Side-chain substitutions in a minibinder for a bacterial C5-epimerase

The surface we are looking at is a largely helical patch on a bacterial D-glucuronyl C5-epimerase family protein, with greasy and charged side chains lying side by side. A 66-residue minibinder covers it, mainly with its second and fourth helices.

The target sequence: MTQGEGTSLLVRAYDVTRNEVFLEAARRALALMLLPVDRGGVARDVPEGLVLEEVASQRENAVLNGWIFSLFGLHDFLLVRPDDAVAVALDRTLAALCRWLPRYCGPYWSNYDTQGTLASPFYHRLHIAQLSALEMTFPERAVHFANARARFERQAASRGQSLRALITKAVQKLRQPPPGILR

The starting binder: MKFYFHFYFLSPMFKIQMDFIREYLKSKGKEGKSLLKLFEKVKDLPPNDPRVAEAFEKFAEFYLSQ

Predicted structure:
Amino acid sequence: MTQGEGTSLLVRAYDVTRNEVFLEAARRALALMLLPVDRGGVARDVPEGLVLEEVASQRENAVLNGWIFSLFGLHDFLLVRPDDAVAVALDRTLAALCRWLPRYCGPYWSNYDTQGTLASPFYHRLHIAQLSALEMTFPERAVHFANARARFERQAASRGQSLRALITKAVQKLRQPPPGILR
Amino acid sequence: MKFYFHFYFLSPMFKIQMDFIREYLKSKGKEGKSLLKLFEKVKDLPPNDPRVAEAFEKFAEFYLSQ
Repeated sequence: MTQGEGTSLLVRAYDVTRNEVFLEAARRALALMLLPVDRGGVARDVPEGLVLEEVASQRENAVLNGWIFSLFGLHDFLLVRPDDAVAVALDRTLAALCRWLPRYCGPYWSNYDTQGTLASPFYHRLHIAQLSALEMTFPERAVHFANARARFERQAASRGQSLRALITKAVQKLRQPPPGILR
Repeated sequence: MKFYFHFYFLSPMFKIQMDFIREYLKSKGKEGKSLLKLFEKVKDLPPNDPRVAEAFEKFAEFYLSQ
């Protein structure tokens, strides 16, 4: 579970209990998430704004589903507590996501990350659901999310493209390092 | 405010977040499965029901203990 998912959980626990311990835990989780990658966080400054990665690594690798979960961690926190720094971070990461989104739009399927990993059928469906949530939540940017969502929906509905993606994903798994090193 | 109802309505993001919380809890053995059963019991209750608050409190305390 990413720090973004944990943040959203703690915000909901605060919302239903009003126990400040959960809100302060959510604030700490956000602070860790927003640390730069070279300081053990997942935040990477780029010209387009702020990228939220899944792991602290010098090599850029923006995993789409993790980025969107982290983005919603920021959003969910702001629903219960105004915070200017969090609001700026949310705006910056939304801007970057809209500009980077084409990197995940492959010719027949979605990409899992920016390093050439094709999404599994499970993660392709997850991308569709997450883009729908973004579209509903941020109407000023909805065209970016709607266009990618509709593209991925057409790809999932295509038997030929789905089969091509399944075969390509199987080949990628065969070329990965042995289990126990990177899984 | 609309923000409060957004958390409890059938938004695609809430459903997605809950699915991933389920997978997390499944990975945490018997205590995780016990918490899953607790969420199943309260899933249809209104958000102001004290049993909902108790469920989220237990889950958040478990999460923070990890």

Every structure and outcome I describe is a model's prediction, untested by experiment. Each design alters the baseline, meaning the best binder so far.

Design 1. With binder Phe20 changed to Tyr, we see a predicted loss of affinity relative to the baseline. Phe20, in the second helix, rests against the target's Glu5, Phe69, Phe122 and Leu126; tyrosine keeps only Glu5. I infer that this mostly oily pocket suits a plain ring better than one bearing a hydroxyl.

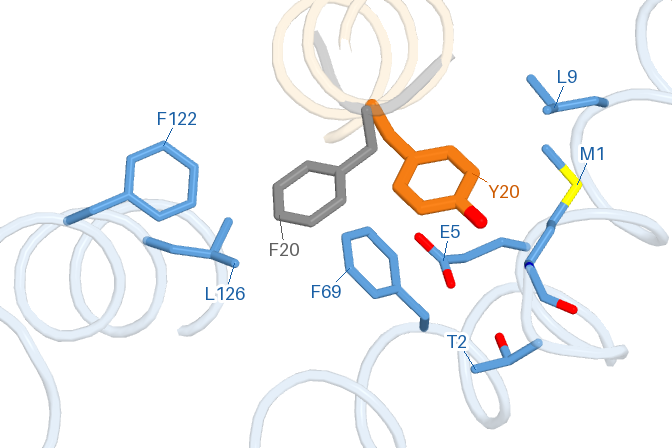
Phe20 to Tyr near target Glu5, Phe69, Phe122 and Leu126, with the old side chain gray, the new one orange and target residues blue. In every panel, a dashed line is a polar contact in that particular model; the description keeps to bonds found in a majority of the models.

Design 2. If we change Tyr4 to Phe, Phe56 to Lys and Tyr63 to Phe, binding is probably badly compromised. The model cannot place this binder reliably, so only the old contacts guide us. Tyr4 merely grazes target Asp15, and Tyr63 covers target Met1, Gly6, Leu9 and Leu10. My suspect is the lysine, which brings positive charge where Phe56 meets target Leu9, Arg12, Ala13 and Val16.

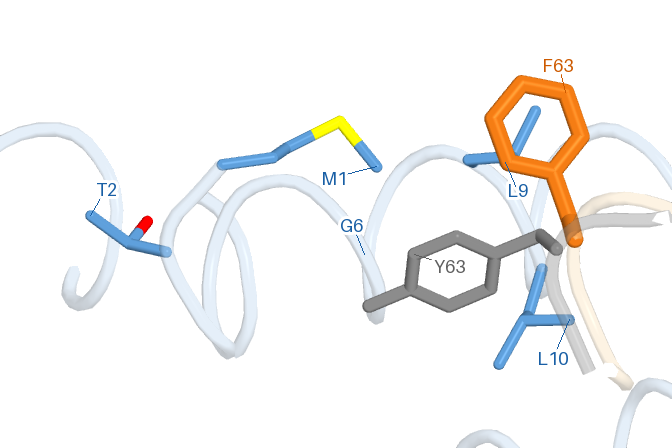
Tyr63 to Phe, laid onto the baseline pose, near target Met1, Gly6, Leu9 and Leu10.

Design 3. Gln17 to Met is likely detrimental to binding. From the second helix, the glutamine hydrogen-bonds to the target's Ser8, Arg12 and Asp76. Methionine offers only a greasy contact with target Leu9. An amide can both donate and accept hydrogen bonds, which presumably suits this mixed polar cluster.

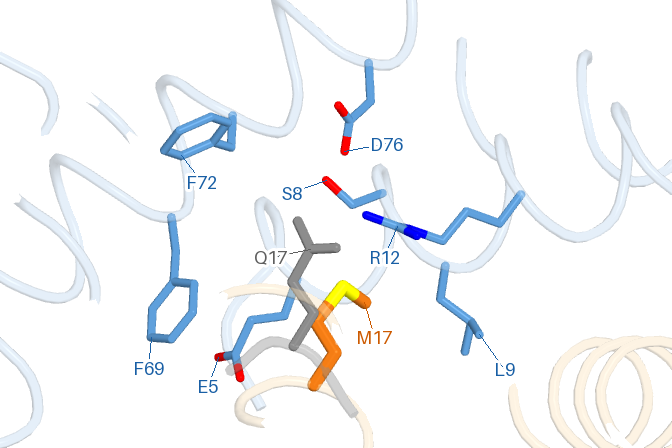
Gln17 to Met among target Ser8, Leu9, Arg12 and Asp76.

Design 4. The Phe59 to Glu variant seems, by prediction, to have much lower affinity than the baseline. Phe59 reaches from the fourth helix to target Leu9, and with glutamate no dependable arrangement emerges. A carboxylate is probably a poor neighbour for leucine, though the ring may also support the binder's own fold.

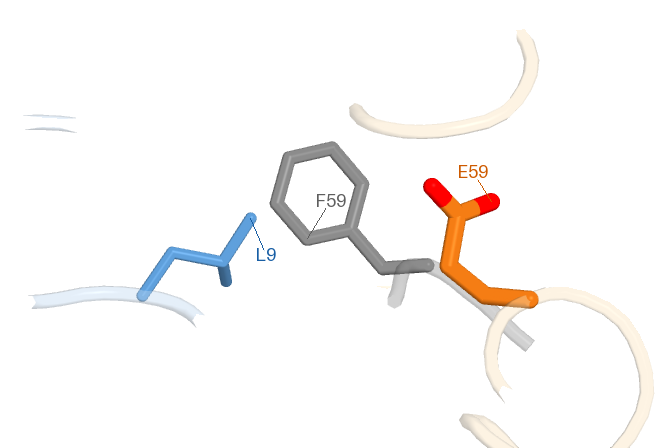
Phe59 to Glu, laid onto the baseline pose, beside target Leu9.

Design 5. The variant with Phe14 to Trp, Phe56 to Met and Tyr63 to Asn performs worse than the baseline in the model. Trp14 still lies against target Arg12. Met56 keeps target Arg12, Ala13 and Val16 but loses Leu9, while Asn63 keeps Leu9 and gives up Met1, Gly6 and Leu10. Thinner hydrophobic cover from the fourth helix is a plausible cause.

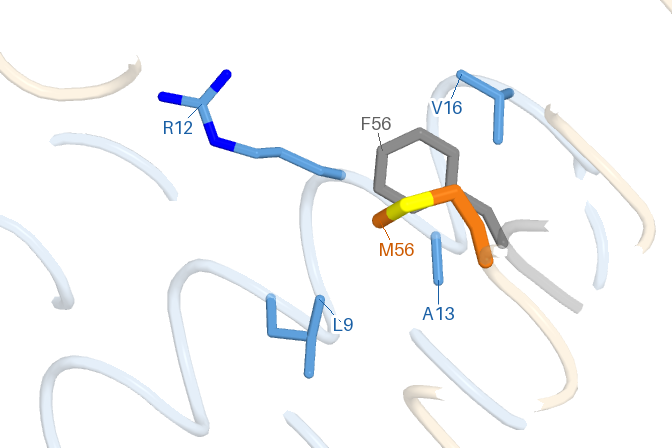
Phe56 to Met near target Leu9, Arg12, Ala13 and Val16.

Design 6. Given Met13 to Ser, Ile16 to Met and Gln17 to Arg, the binder is expected to associate far less readily. Its position is uncertain. In the baseline, Met13 touches target Phe69, Phe72 and Ala133, and Ile16 touches target Phe69, Ala129 and Gln130. Serine may leave that aromatic surface exposed, and arginine may be repelled by target Arg12.

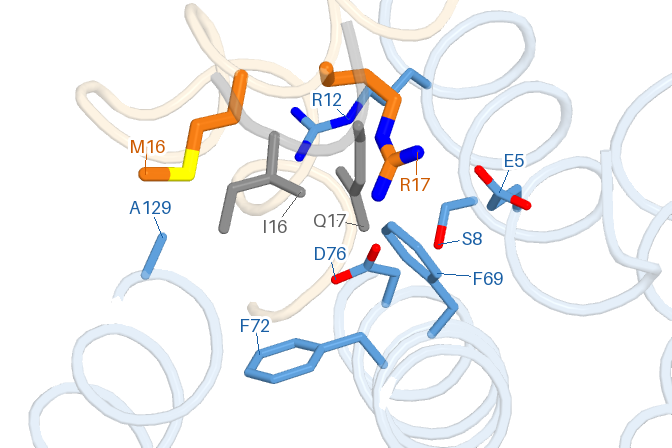
Ile16 to Met and Gln17 to Arg, laid onto the baseline pose, near target Arg12, Phe69, Asp76 and Ala129.

Design 7. Carrying Phe56 to Val, Glu57 to Gly and Ala60 to Ile, the binder shows a large predicted loss of affinity. No trustworthy complex results. Valine has less reach than the ring it replaces, glycine tends to weaken helices, and isoleucine adds bulk where Ala60, like Glu57, meets target Phe22. Any of these could unsettle the fourth helix.

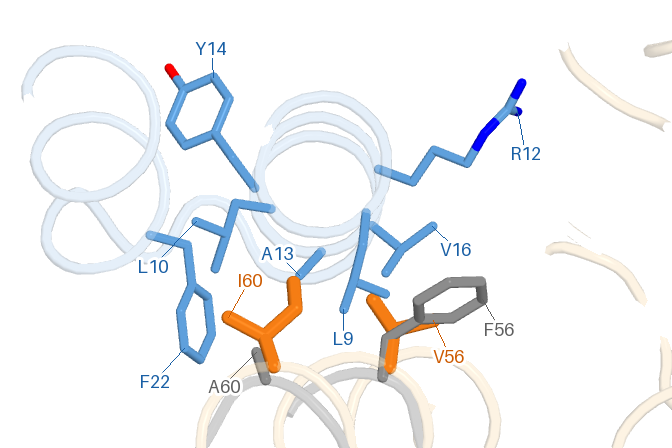
Phe56 to Val and Ala60 to Ile, laid onto the baseline pose, near target Leu9, Val16 and Phe22.

Design 8. Make Met13 to Asp, Phe20 to Ala and Ala53 to Lys, and binding is probably severely impaired. The model finds no convincing placement. Aspartate would put charge beside target Phe69 and Phe72, alanine would vacate the pocket Phe20 fills, and lysine might crowd target Val16. We cannot apportion the blame.

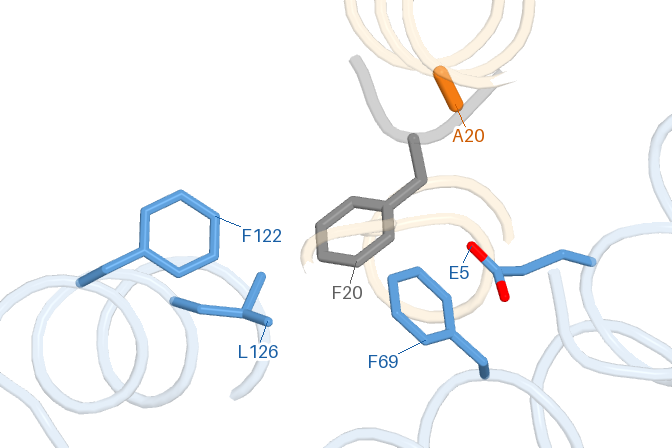
Phe20 to Ala, laid onto the baseline pose, near target Glu5, Phe69, Phe122 and Leu126.

Design 9. Phe20 to Leu, Ala60 to Leu and Glu61 to Asp are together likely to be very harmful to binding. Again the docking is unresolved. Leucine keeps position 20 greasy but lacks the flat ring. Ala60 and Glu61 both adjoin target Phe22, and enlarging the alanine may cause crowding, as it may have in design 7.

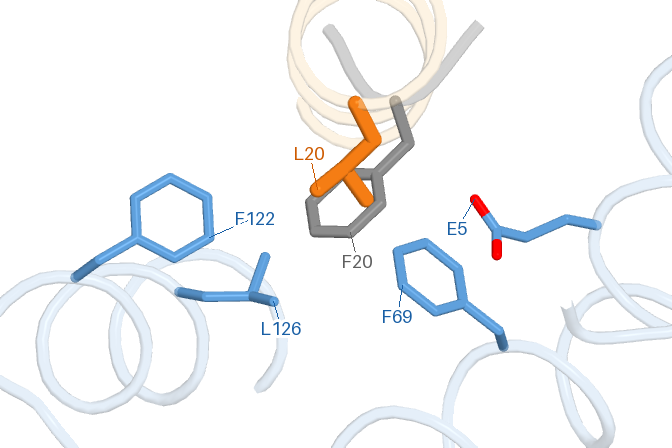
Phe20 to Leu near target Glu5, Phe69, Phe122 and Leu126.

Design 10. With Phe7 to Arg, Ile16 to Thr and Leu35 to Ile, predicted affinity appears higher than the baseline's. Arg7 loses the phenylalanine's contact with target Leu79, Thr16 keeps only target Phe69, and position 35 has no lasting target contact either way. Those changes do not explain a gain. It may come from neighbours: binder Leu10 now reaches target Leu79, and binder Ser11 hydrogen-bonds to target Arg12 and touches Phe72. All three substitutions enter the new baseline.

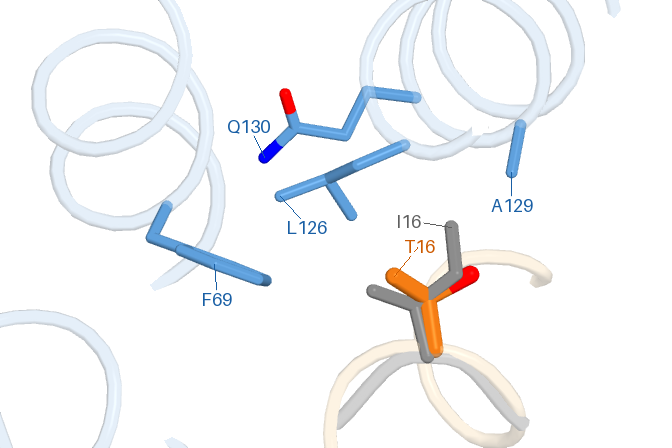
Ile16 to Thr near target Phe69, Leu126, Ala129 and Gln130.

Design 11. Ala53 to Met performs far worse than this baseline in the model. The alanine, in the fourth helix, sits against target Val16; methionine instead meets target Thr17, Asn19 and Phe22. The binder shifts, parting its Leu10 from target Leu79 and its Ser11 from target Phe72 and Asp76. Apparently there is little room here.

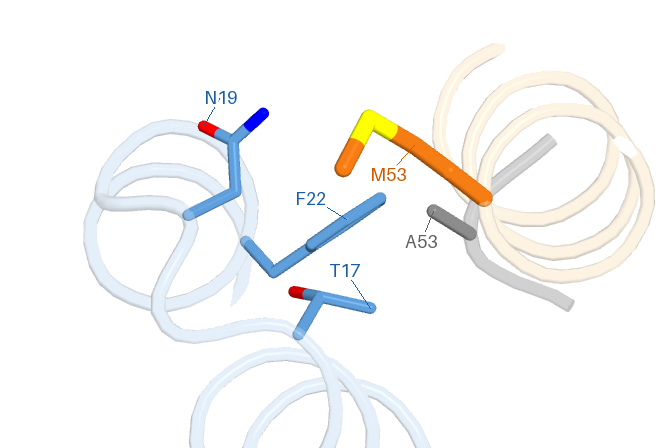
Ala53 to Met near target Thr17, Asn19 and Phe22, with the old binder laid onto the new pose.

Design 12. With Ala53 to Ile, the binder is expected to associate less readily, although the penalty is smaller than methionine's. Isoleucine trades target Val16 for Phe22, and the binder moves again, losing its contacts with target Leu79 and Met136. Branched or straight, a larger side chain seems to push it out of place.

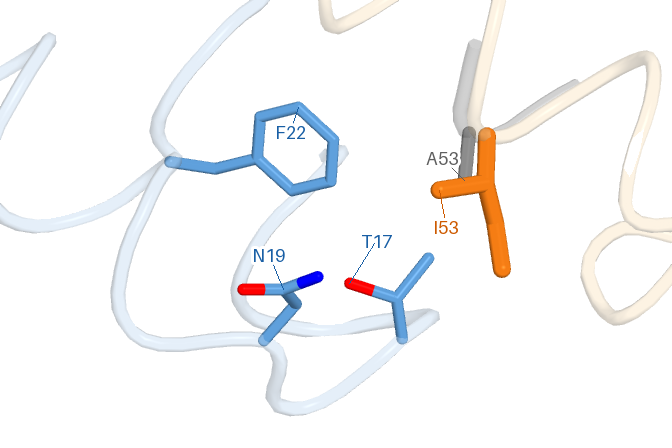
Ala53 to Ile near target Thr17, Asn19 and Phe22, with the old binder laid onto the new pose.

Design 13. Ser11 to Met, Phe56 to Met and Glu61 to Leu bring a steep predicted drop in affinity. Met56 loses target Ala13, and Leu61 stays on target Phe22. In the loop, Ser11's hydrogen bonds to target Arg12 and Asp76 give way to methionine contacts with target Ala133 and Met136, which binder Pro12 surrenders as the binder shifts. That displacement may be the cost.

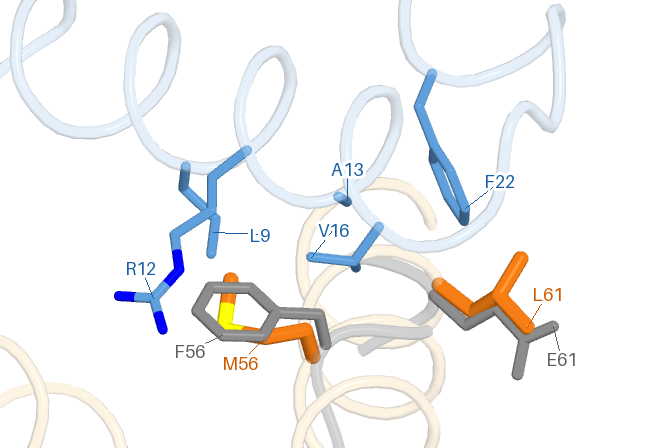
Phe56 to Met and Glu61 to Leu near target Leu9, Arg12, Val16 and Phe22.

Design 14. If we introduce Phe9 to Tyr, Leu10 to Gln and Phe14 to Met, binding probably suffers greatly. Tyr9 still touches target Arg12 but loses the backbone hydrogen bond to it, Met14 only brushes that arginine, and Gln10 lets go of target Leu79. The binder slides, perhaps because its grip around Arg12 has loosened.

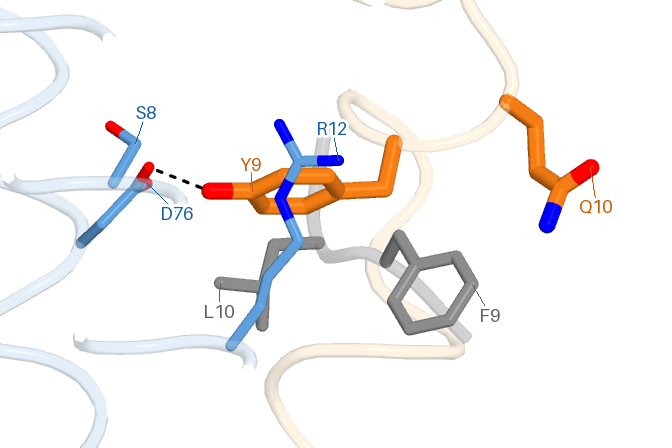
Phe9 to Tyr and Leu10 to Gln near target Ser8, Arg12 and Asp76, with the old binder laid onto the new pose.

Design 15. Ser11 to Ala, Ala53 to Trp and Tyr63 to Trp are likely strongly detrimental to binding. Ala11 has no stable partner, Trp53 moves from target Val16 to Thr17, and Trp63 exchanges target Gly6 and Leu9 for Gln3 and Ala29. The binder is displaced, consistent with the other bulky residues at 53, though that substitution is not isolated here.

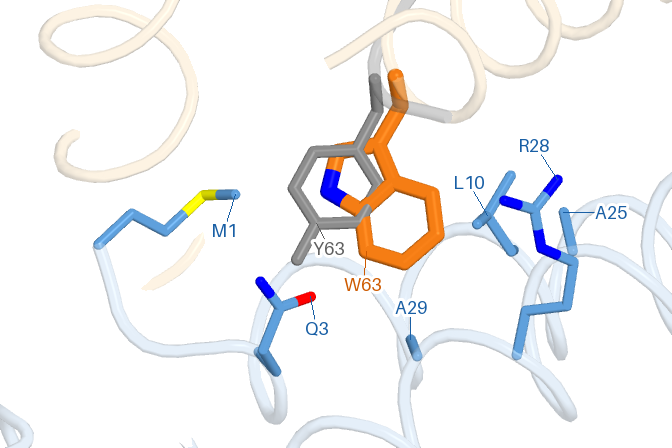
Tyr63 to Trp near target Met1, Gln3, Leu10 and Ala29, with the old binder laid onto the new pose.

Design 16. The Tyr8 to Leu variant's predicted affinity seems much higher than the baseline's. In the first helix, tyrosine touches only target Val16. Leucine settles among target Val11, Arg12, Asp15, Asp76 and Leu79, with a backbone hydrogen bond to Arg12. I infer that its compact branch fits a recess the ring does not enter. Binder Arg7 takes over target Leu79 from binder Leu10, and Ser11 releases target Arg12 and Phe72, so those earlier contacts look dispensable. This becomes the baseline.

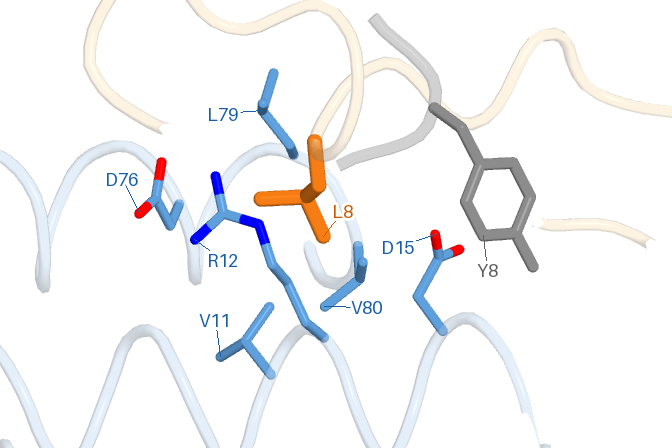
Tyr8 to Leu among target Val11, Arg12, Asp15, Asp76 and Leu79, with the old binder laid onto the new pose.

Design 17. With Met13 to Tyr, Gln17 to Lys and Tyr63 to Asp, the modelled binder fares far worse. It cannot be positioned with any assurance. Tyrosine may crowd Met13's place beside target Phe72, Gln130 and Ala133. Lysine cannot accept hydrogen bonds as glutamine does, and aspartate would bring charge to target Met1 and Leu10.

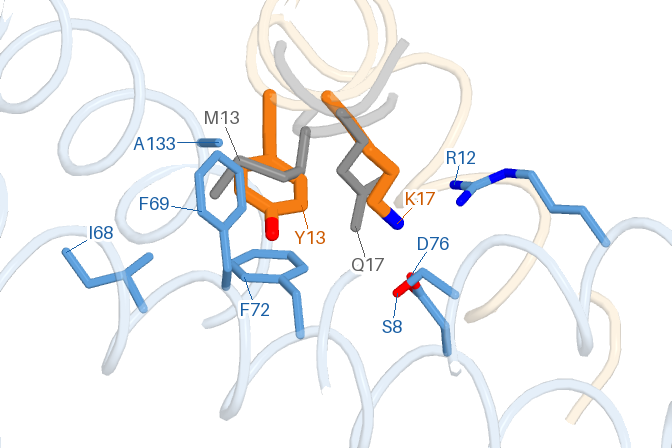
Met13 to Tyr and Gln17 to Lys, laid onto the baseline pose, near target Arg12, Phe72, Asp76 and Ala133.

Design 18. With Phe5 to Asn, Thr16 to Ile and Ile21 to Val, the binder is expected to associate more readily. Phe5 has no steady partner, whereas Asn5 hydrogen-bonds through its backbone to target Asp15 and through its side chain to the backbone of target Leu79. Restoring Ile16 recovers target Ala129 and Gln130, and Val21 touches target Met1 as well as Leu9. Each could help, and all are kept.

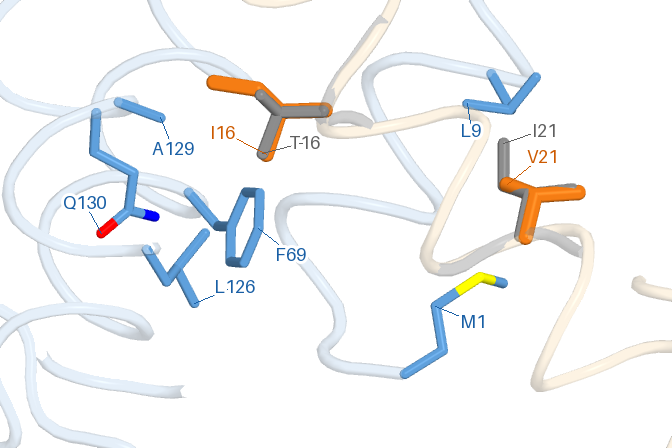
Thr16 to Ile and Ile21 to Val near target Met1, Leu9, Phe69, Ala129 and Gln130.

Design 18 is the best overall, with a confidently modelled interface and far better predicted binding than the start. It carries Phe5 to Asn, Phe7 to Arg, Tyr8 to Leu, Ile21 to Val and Leu35 to Ile.

Its sequence: MKFYNHRLFLSPMFKIQMDFVREYLKSKGKEGKSILKLFEKVKDLPPNDPRVAEAFEKFAEFYLSQ

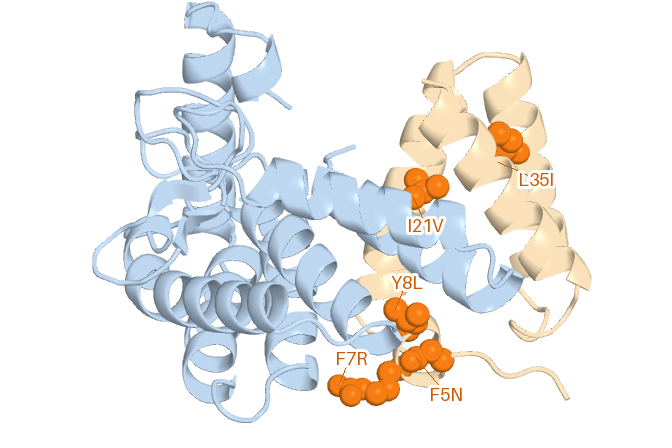
The whole final complex, target pale blue and binder pale orange, with side chains that differ from the start as orange spheres.

So what does this target want? The clearest evidence comes from single substitutions. The predictions favor leucine at binder position 8, between target Val11 and Leu79; glutamine at 17, bonding to target Ser8, Arg12 and Asp76; phenylalanine at 20, against target Phe69, Phe122 and Leu126; phenylalanine at 59, over target Leu9; and a small alanine at 53, against target Val16.

More tentatively, since these change only in groups, they favor a hydrogen-bonding asparagine at binder position 5, greasy Met13 and Ile16 beside target Phe69, aromatic rings at 9, 14, 56 and 63 along the target's first helix, and alanine at 60 facing target Phe22. They disfavor charge on the greasy patches, a hydroxyl on the ring at 20, giving up the amide at 17, and added bulk at 53.